A helical minibinder against an ArsR/SmtB family transcription factor

Long, positively charged side chains, small polar groups and patches of exposed hydrocarbon make different demands on a binding partner. One face of an ArsR/SmtB family transcription factor from Sphaerochaeta presented all of these, spread over helices, strands and loops, and a 79-residue helical binder had to accommodate them together.

The target sequence was: MNIDFETGSQLLKAISDPTRICIVHILSCGELCVCEIQRYFNVSQPTLSHHLTILKNVGIITATRKGKWMYYGINREKVKLLTGFLDTVFLPGDECLCKMLDQEGASC

The starting binder was: GLSPEEELEEEAEEELDEIQEQYEQITLDFFENGDRSAEQYNKLQALYNQTRSLQEQFDDEGFAFMISMMQGLMDEFNQ

A model of the two together, with the target as the first chain:
Amino acid sequence: MNIDFETGSQLLKAISDPTRICIVHILSCGELCVCEIQRYFNVSQPTLSHHLTILKNVGIITATRKGKWMYYGINREKVKLLTGFLDTVFLPGDECLCKMLDQEGASC
Amino acid sequence: GLSPEEELEEEAEEELDEIQEQYEQITLDFFENGDRSAEQYNKLQALYNQTRSLQEQFDDEGFAFMISMMQGLMDEFNQ
């Protein structure tokens, strides 16, 4: 019954950047290599690599080497965790902390 | 099994994976932690030279692109 605020917060931080959320959107259409992703953004190659590394480290995207190229794709299981977390935070129903406690001891 | 040529190519790809991981960590340290130290630059330059050696052996566009990314970060260090 406990909401995992730590994991949810880390996922949200990873996509809070306009460039990173756009990267996730583009990758929802299919796997792309870094050179293909680069075409959508007017940022330096090191900056793009930095964004991809952040997204990969929290697990929202996957990285797979195909030959000498690194291909990135969406991690559907992690996206499902994020959308479920948001549902729980905003639309808790019976899982709301205030409904499960007597007004004391509730904590994040 | 793999032929001798396929084994060499697979080994190069594994080496490139290791290079990629180190490059990614240097990139994180640079942008998140502000680590512009000579130590980090020397590590990056060593990775660059290692990748160039691989590119000379295999003449593959993937190695050339990785070299371009590392050169880009080295340029950032020098700003």

All structures and changes in binding described here came from computation, not measurement. Every substitution was made in the binder, and each mutant was compared with the baseline, the best design up to that point.

Phe63→Tyr altered a third-helix residue that rested against the target's Lys68. It was predicted to be a wash. Tyrosine kept the same contact, so the added hydroxyl apparently offered little, and the baseline stood.

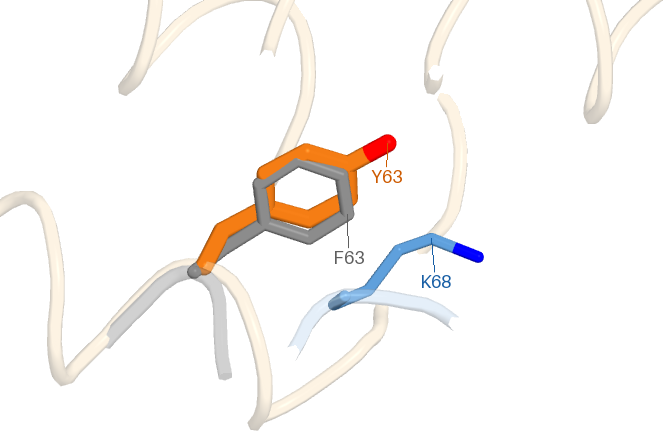
Phe63→Tyr beside the target's Lys68, with the old side chain in gray, the new one in orange and the target's residues in blue. These views use one predicted model apiece and draw its polar contacts as dashes; some don't hold up in repeat predictions, and the text doesn't count them.

Leu16→Ile and Tyr23→Phe were made together in the first helix, where the leucine lay against the target's Arg65 and Lys68 and the tyrosine against its Ser49. The predicted strength of binding shrank. The complex could not be modelled with confidence, and the loss could not be assigned to either substitution.

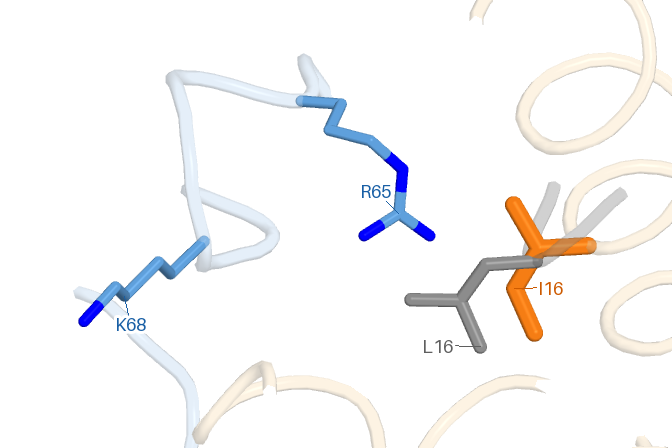
Leu16→Ile with the target's Arg65 and Lys68.

Asp17→Lys reversed the charge of a residue that formed a salt bridge with the target's Arg65. Interaction was predicted to be disfavoured. The lysine found no lasting partner, probably because like charges repel. The binder's Glu13 paired with Arg65 instead, but both it and Glu9 lost their bridges to the target's Lys68.

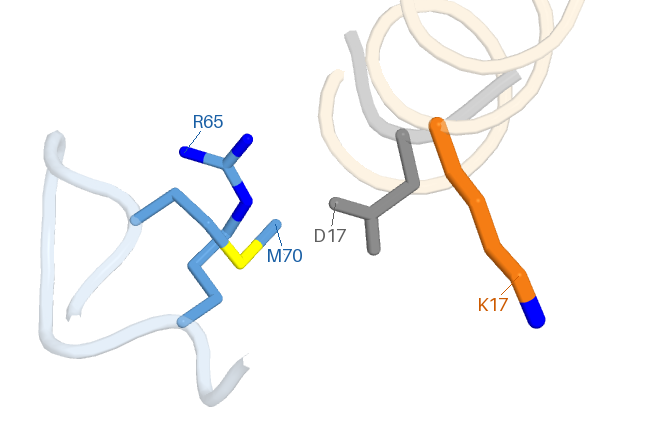
Asp17→Lys with the target's Arg65 and Met70.

Leu16→Val shortened the side chain that touched the target's Arg65 and Lys68. The modelled association seemed to deteriorate. No reliable arrangement emerged, though valine may have lacked the reach to cover the hydrocarbon stems of those basic residues.

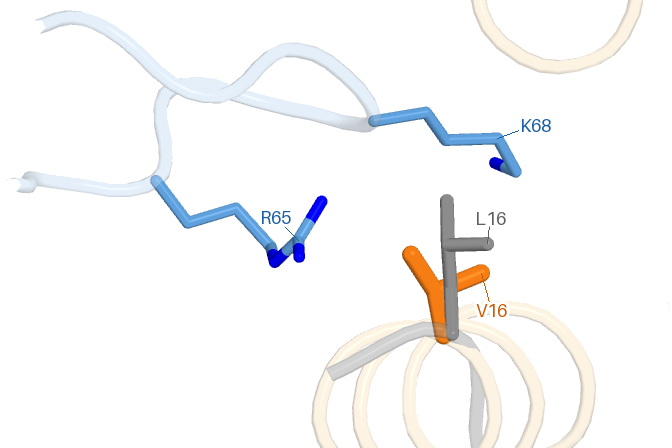
Leu16→Val with the target's Arg65 and Lys68.

Phe31→Gln replaced a ring that lay across the target's Pro46, Thr47 and His50. The predicted affinity fell. The binder's placement became uncertain, but a flexible amide was plausibly a poor substitute for a broad nonpolar face.

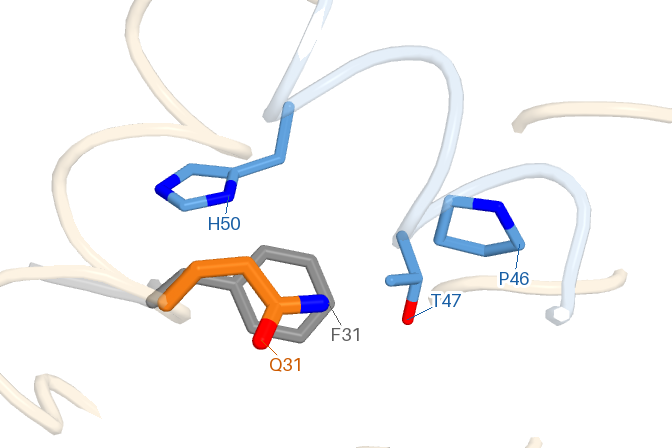
Phe31→Gln with the target's Pro46, Thr47 and His50.

Glu24→Thr changed a residue that leaned on the target's Thr53 and formed a salt bridge with its Lys56. This was likely a large setback, according to the prediction. There was no dependable structure to inspect, but short, neutral threonine could not have preserved the charge pair.

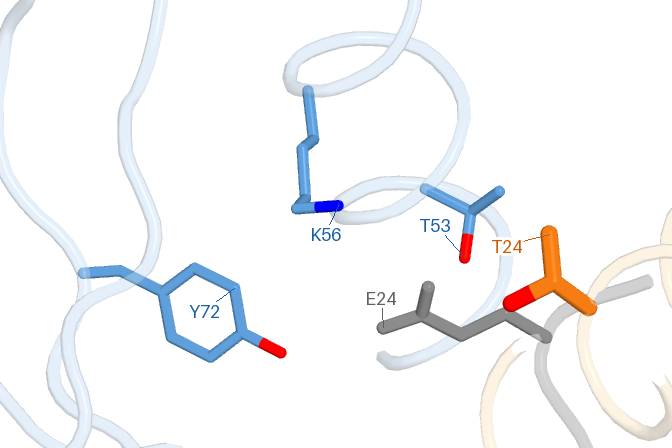
Glu24→Thr with the target's Thr53, Lys56 and Tyr72.

Leu16→Glu and Leu28→Tyr exchanged one leucine that touched the target's Arg65 and Lys68 and another that touched its Thr53. The computed strength of binding shrank sharply. The model was too uncertain to show contacts or apportion blame. An acid near the basic residues was evidently not enough to rescue this combination.

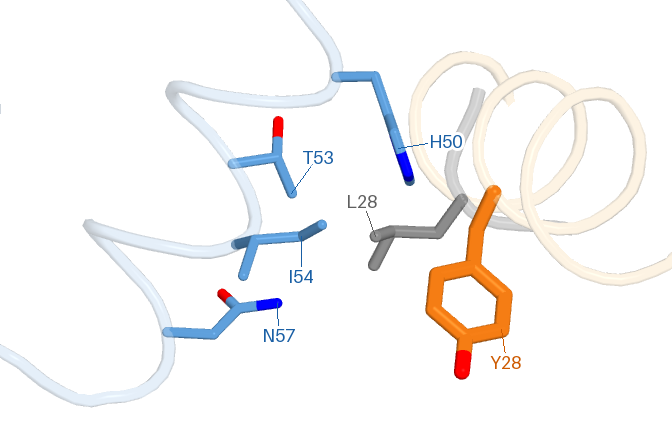
Leu28→Tyr with the target's His50, Thr53, Ile54 and Asn57.

Gly72→Ala added a methyl group in the third helix, where glycine only grazed the target's Pro46. Interaction was predicted to be favoured. Alanine settled against the proline ring, although the binder's Ser68 lost its hydrogen bond to the target's Gln45. Filling a small gap, together with alanine's greater preference for helices, probably outweighed that loss. This mutant became the baseline.

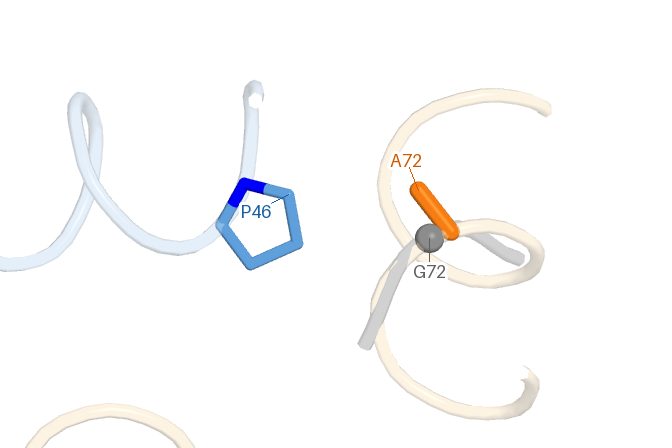
Gly72→Ala with the target's Pro46.

Glu9→Gln and Glu24→Trp removed the acids that paired with the target's Lys68 and Lys56, respectively. The modelled association seemed to deteriorate greatly, and no trustworthy complex was obtained. The result agreed with the earlier loss of charge at position 24, but tryptophan's bulk or the change at position 9 could also have contributed.

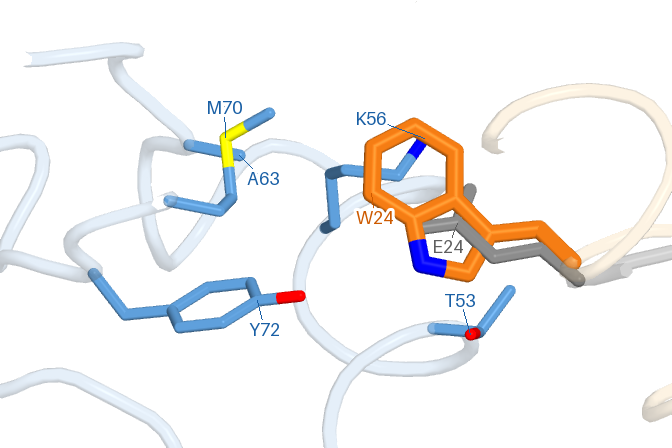
Glu24→Trp with the target's Thr53, Lys56, Ala63, Met70 and Tyr72.

Leu16→Ile was next made alone, again at the contact with the target's Arg65 and Lys68. The predicted affinity fell steeply. Isoleucine merely brushed Arg65, and the binder's Glu13 lost touch with the target's Gly67. Since isoleucine is an isomer of leucine, shape was the likely cause: like valine, it branches next to the backbone and places its bulk differently.

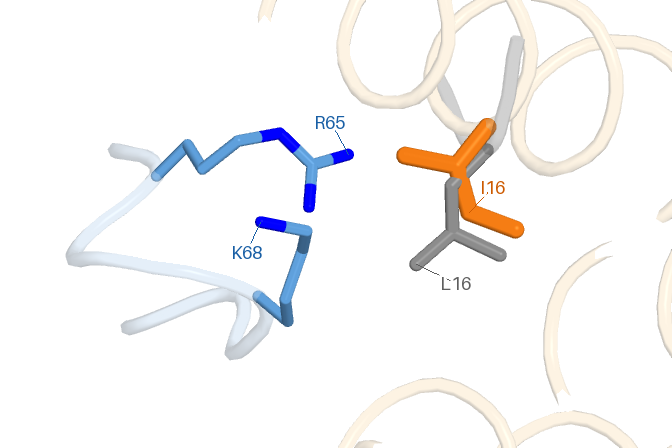
Leu16→Ile with the target's Arg65 and Lys68.

Leu28→Glu put a charge where leucine had rested on the target's Thr53. The prediction made this a likely setback. Glutamate gave up that contact and scarcely reached the target's His50, while the binder's Glu13 and Leu16 came away from the target's Lys68. Losing a nonpolar support may have shifted the whole first helix.

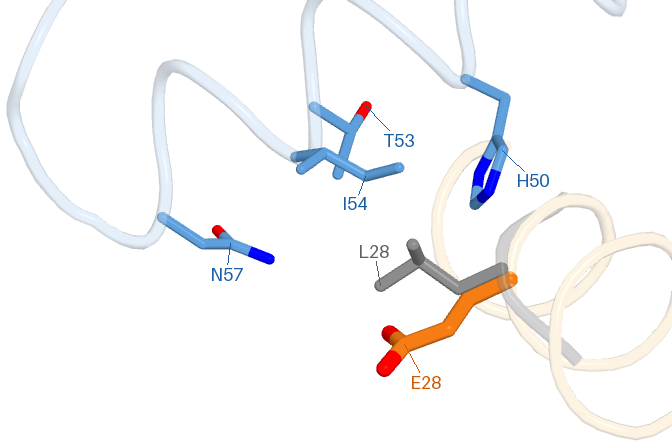
Leu28→Glu with the target's His50, Thr53, Ile54 and Asn57.

Asp17→Arg replaced the acidic partner of the target's Arg65. The predicted strength of binding shrank markedly. Arginine made no persistent contact, and the binder's Glu13 separated from the target's Gly67 and Lys68. A new bridge from the binder's Glu61 to Lys68 did not compensate. As with lysine, a positive charge facing Arg65 was the probable fault.

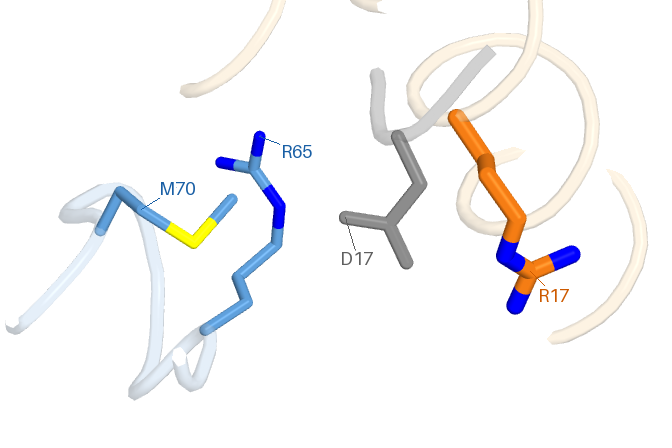
Asp17→Arg with the target's Arg65 and Met70.

Phe31→Asn and Phe65→Ala removed the ring covering the target's Pro46, Thr47 and His50 and the ring covering its Val34, Cys35 and Trp69. Interaction was predicted to be strongly disfavoured. The binder could not be placed reliably. The loss of so much nonpolar surface was a reasonable explanation, though the share of each ring was unknown.

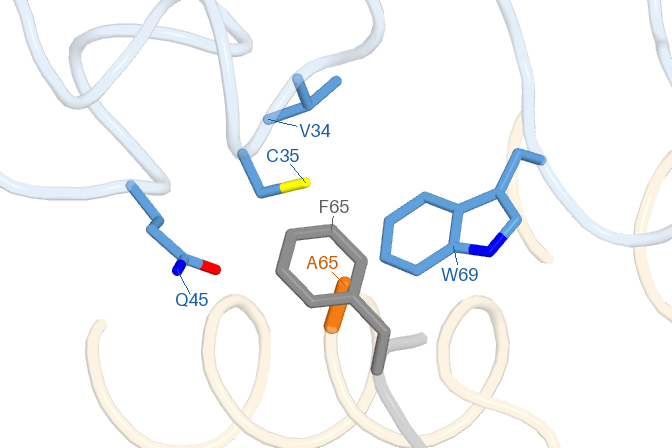
Phe65→Ala with the target's Val34, Cys35, Gln45 and Trp69.

Phe63→Ile put a branched aliphatic group in place of the ring beside the target's Lys68. The modelled association seemed to improve greatly. Isoleucine retained the contact, and the binder's Phe58 now joined it against Lys68. The binder's Tyr23 gained a hydrogen bond to the target's Ser49, while its Glu61 left the target's Trp69. A more compact side chain may have let the binder seat more closely than either phenylalanine or tyrosine allowed. The substitution joined Ala72 in the baseline.

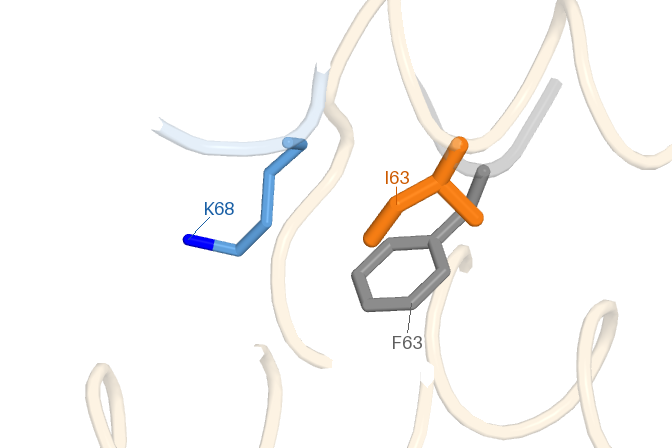
Phe63→Ile with the target's Lys68.

Glu32→Gln neutralised a residue that touched the target's His50 and formed a hydrogen bond with it. The predicted affinity stayed about where it was. Glutamine kept the contact without the bond, suggesting that neither the bond nor the charge contributed much. The baseline was unchanged.

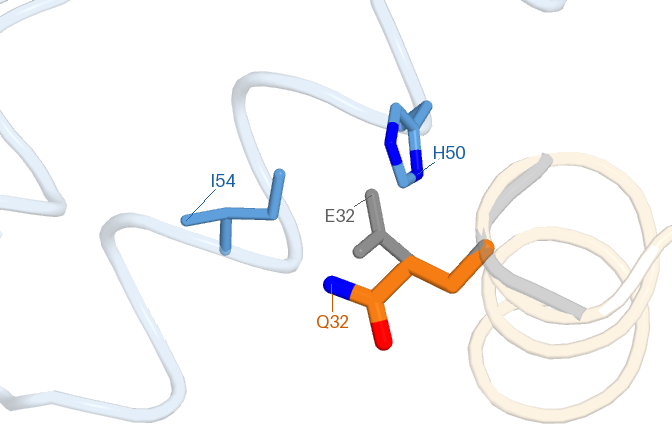
Glu32→Gln with the target's His50 and Ile54.

Thr27→Ile and Phe65→Tyr were combined. The threonine had touched the target's Ser49 and His50, and the phenylalanine its Val34, Cys35, Gln45 and Trp69. The pair was predicted to be an improvement and was carried forward. Isoleucine kept its neighbours and also reached the target's Pro46. Tyrosine preserved the nonpolar contacts and formed a hydrogen bond to Gln45, and the binder's Ser68 regained its own bond to that residue. Either substitution, or both, could have supplied the gain.

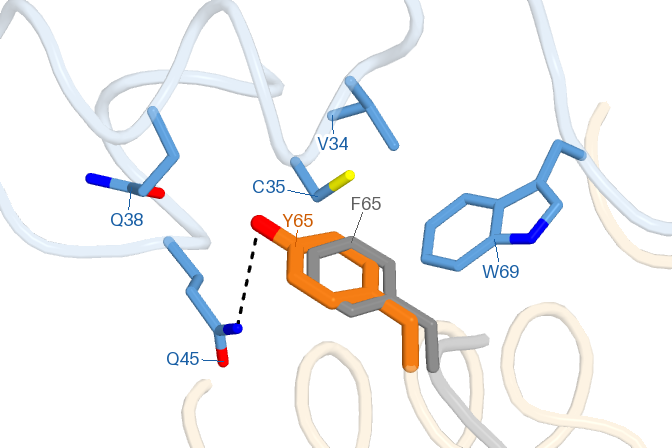
Phe65→Tyr with the target's Val34, Cys35, Gln38, Gln45 and Trp69.

The best design thus carried Thr27→Ile, Phe63→Ile, Phe65→Tyr and Gly72→Ala. It was predicted to bind far better than the starting binder, and its interface was modelled with confidence.

Its sequence was: GLSPEEELEEEAEEELDEIQEQYEQIILDFFENGDRSAEQYNKLQALYNQTRSLQEQFDDEGIAYMISMMQALMDEFNQ

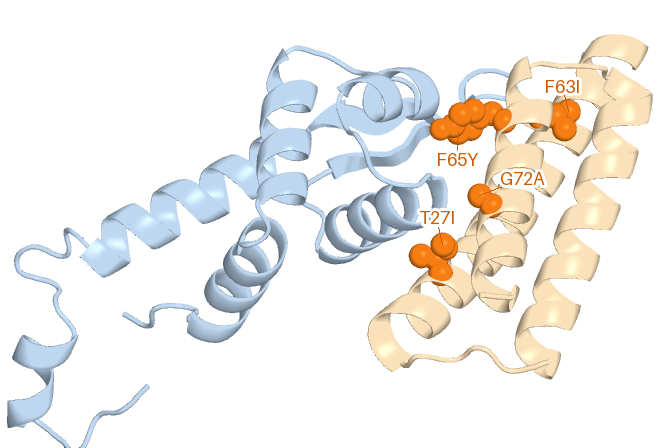
The final complex, with the target in pale blue, the binder in pale orange and the side chains that differ from the start as orange spheres.

For this target, the predictions favoured acids at binder positions 17 and 24, facing the target's Arg65 and Lys56, and leucines at 16 and 28, against its basic side chains and Thr53. Around the target's Pro46 they favoured nonpolar cover from Phe31 and Ala72, and beside its Lys68 they preferred isoleucine to an aromatic ring at 63. Ile27 and Tyr65 were supported only as a pair, the first extending the cover on Pro46 and the second meeting the target's Val34, Cys35 and Trp69 while bonding to its Gln45. Position 32 accepted either acid or amide. The changes to avoid, on the same predictions, were a positive charge at 17, loss of the acid at 24, branching next to the backbone at 16, and polar replacements for Leu28 or Phe31.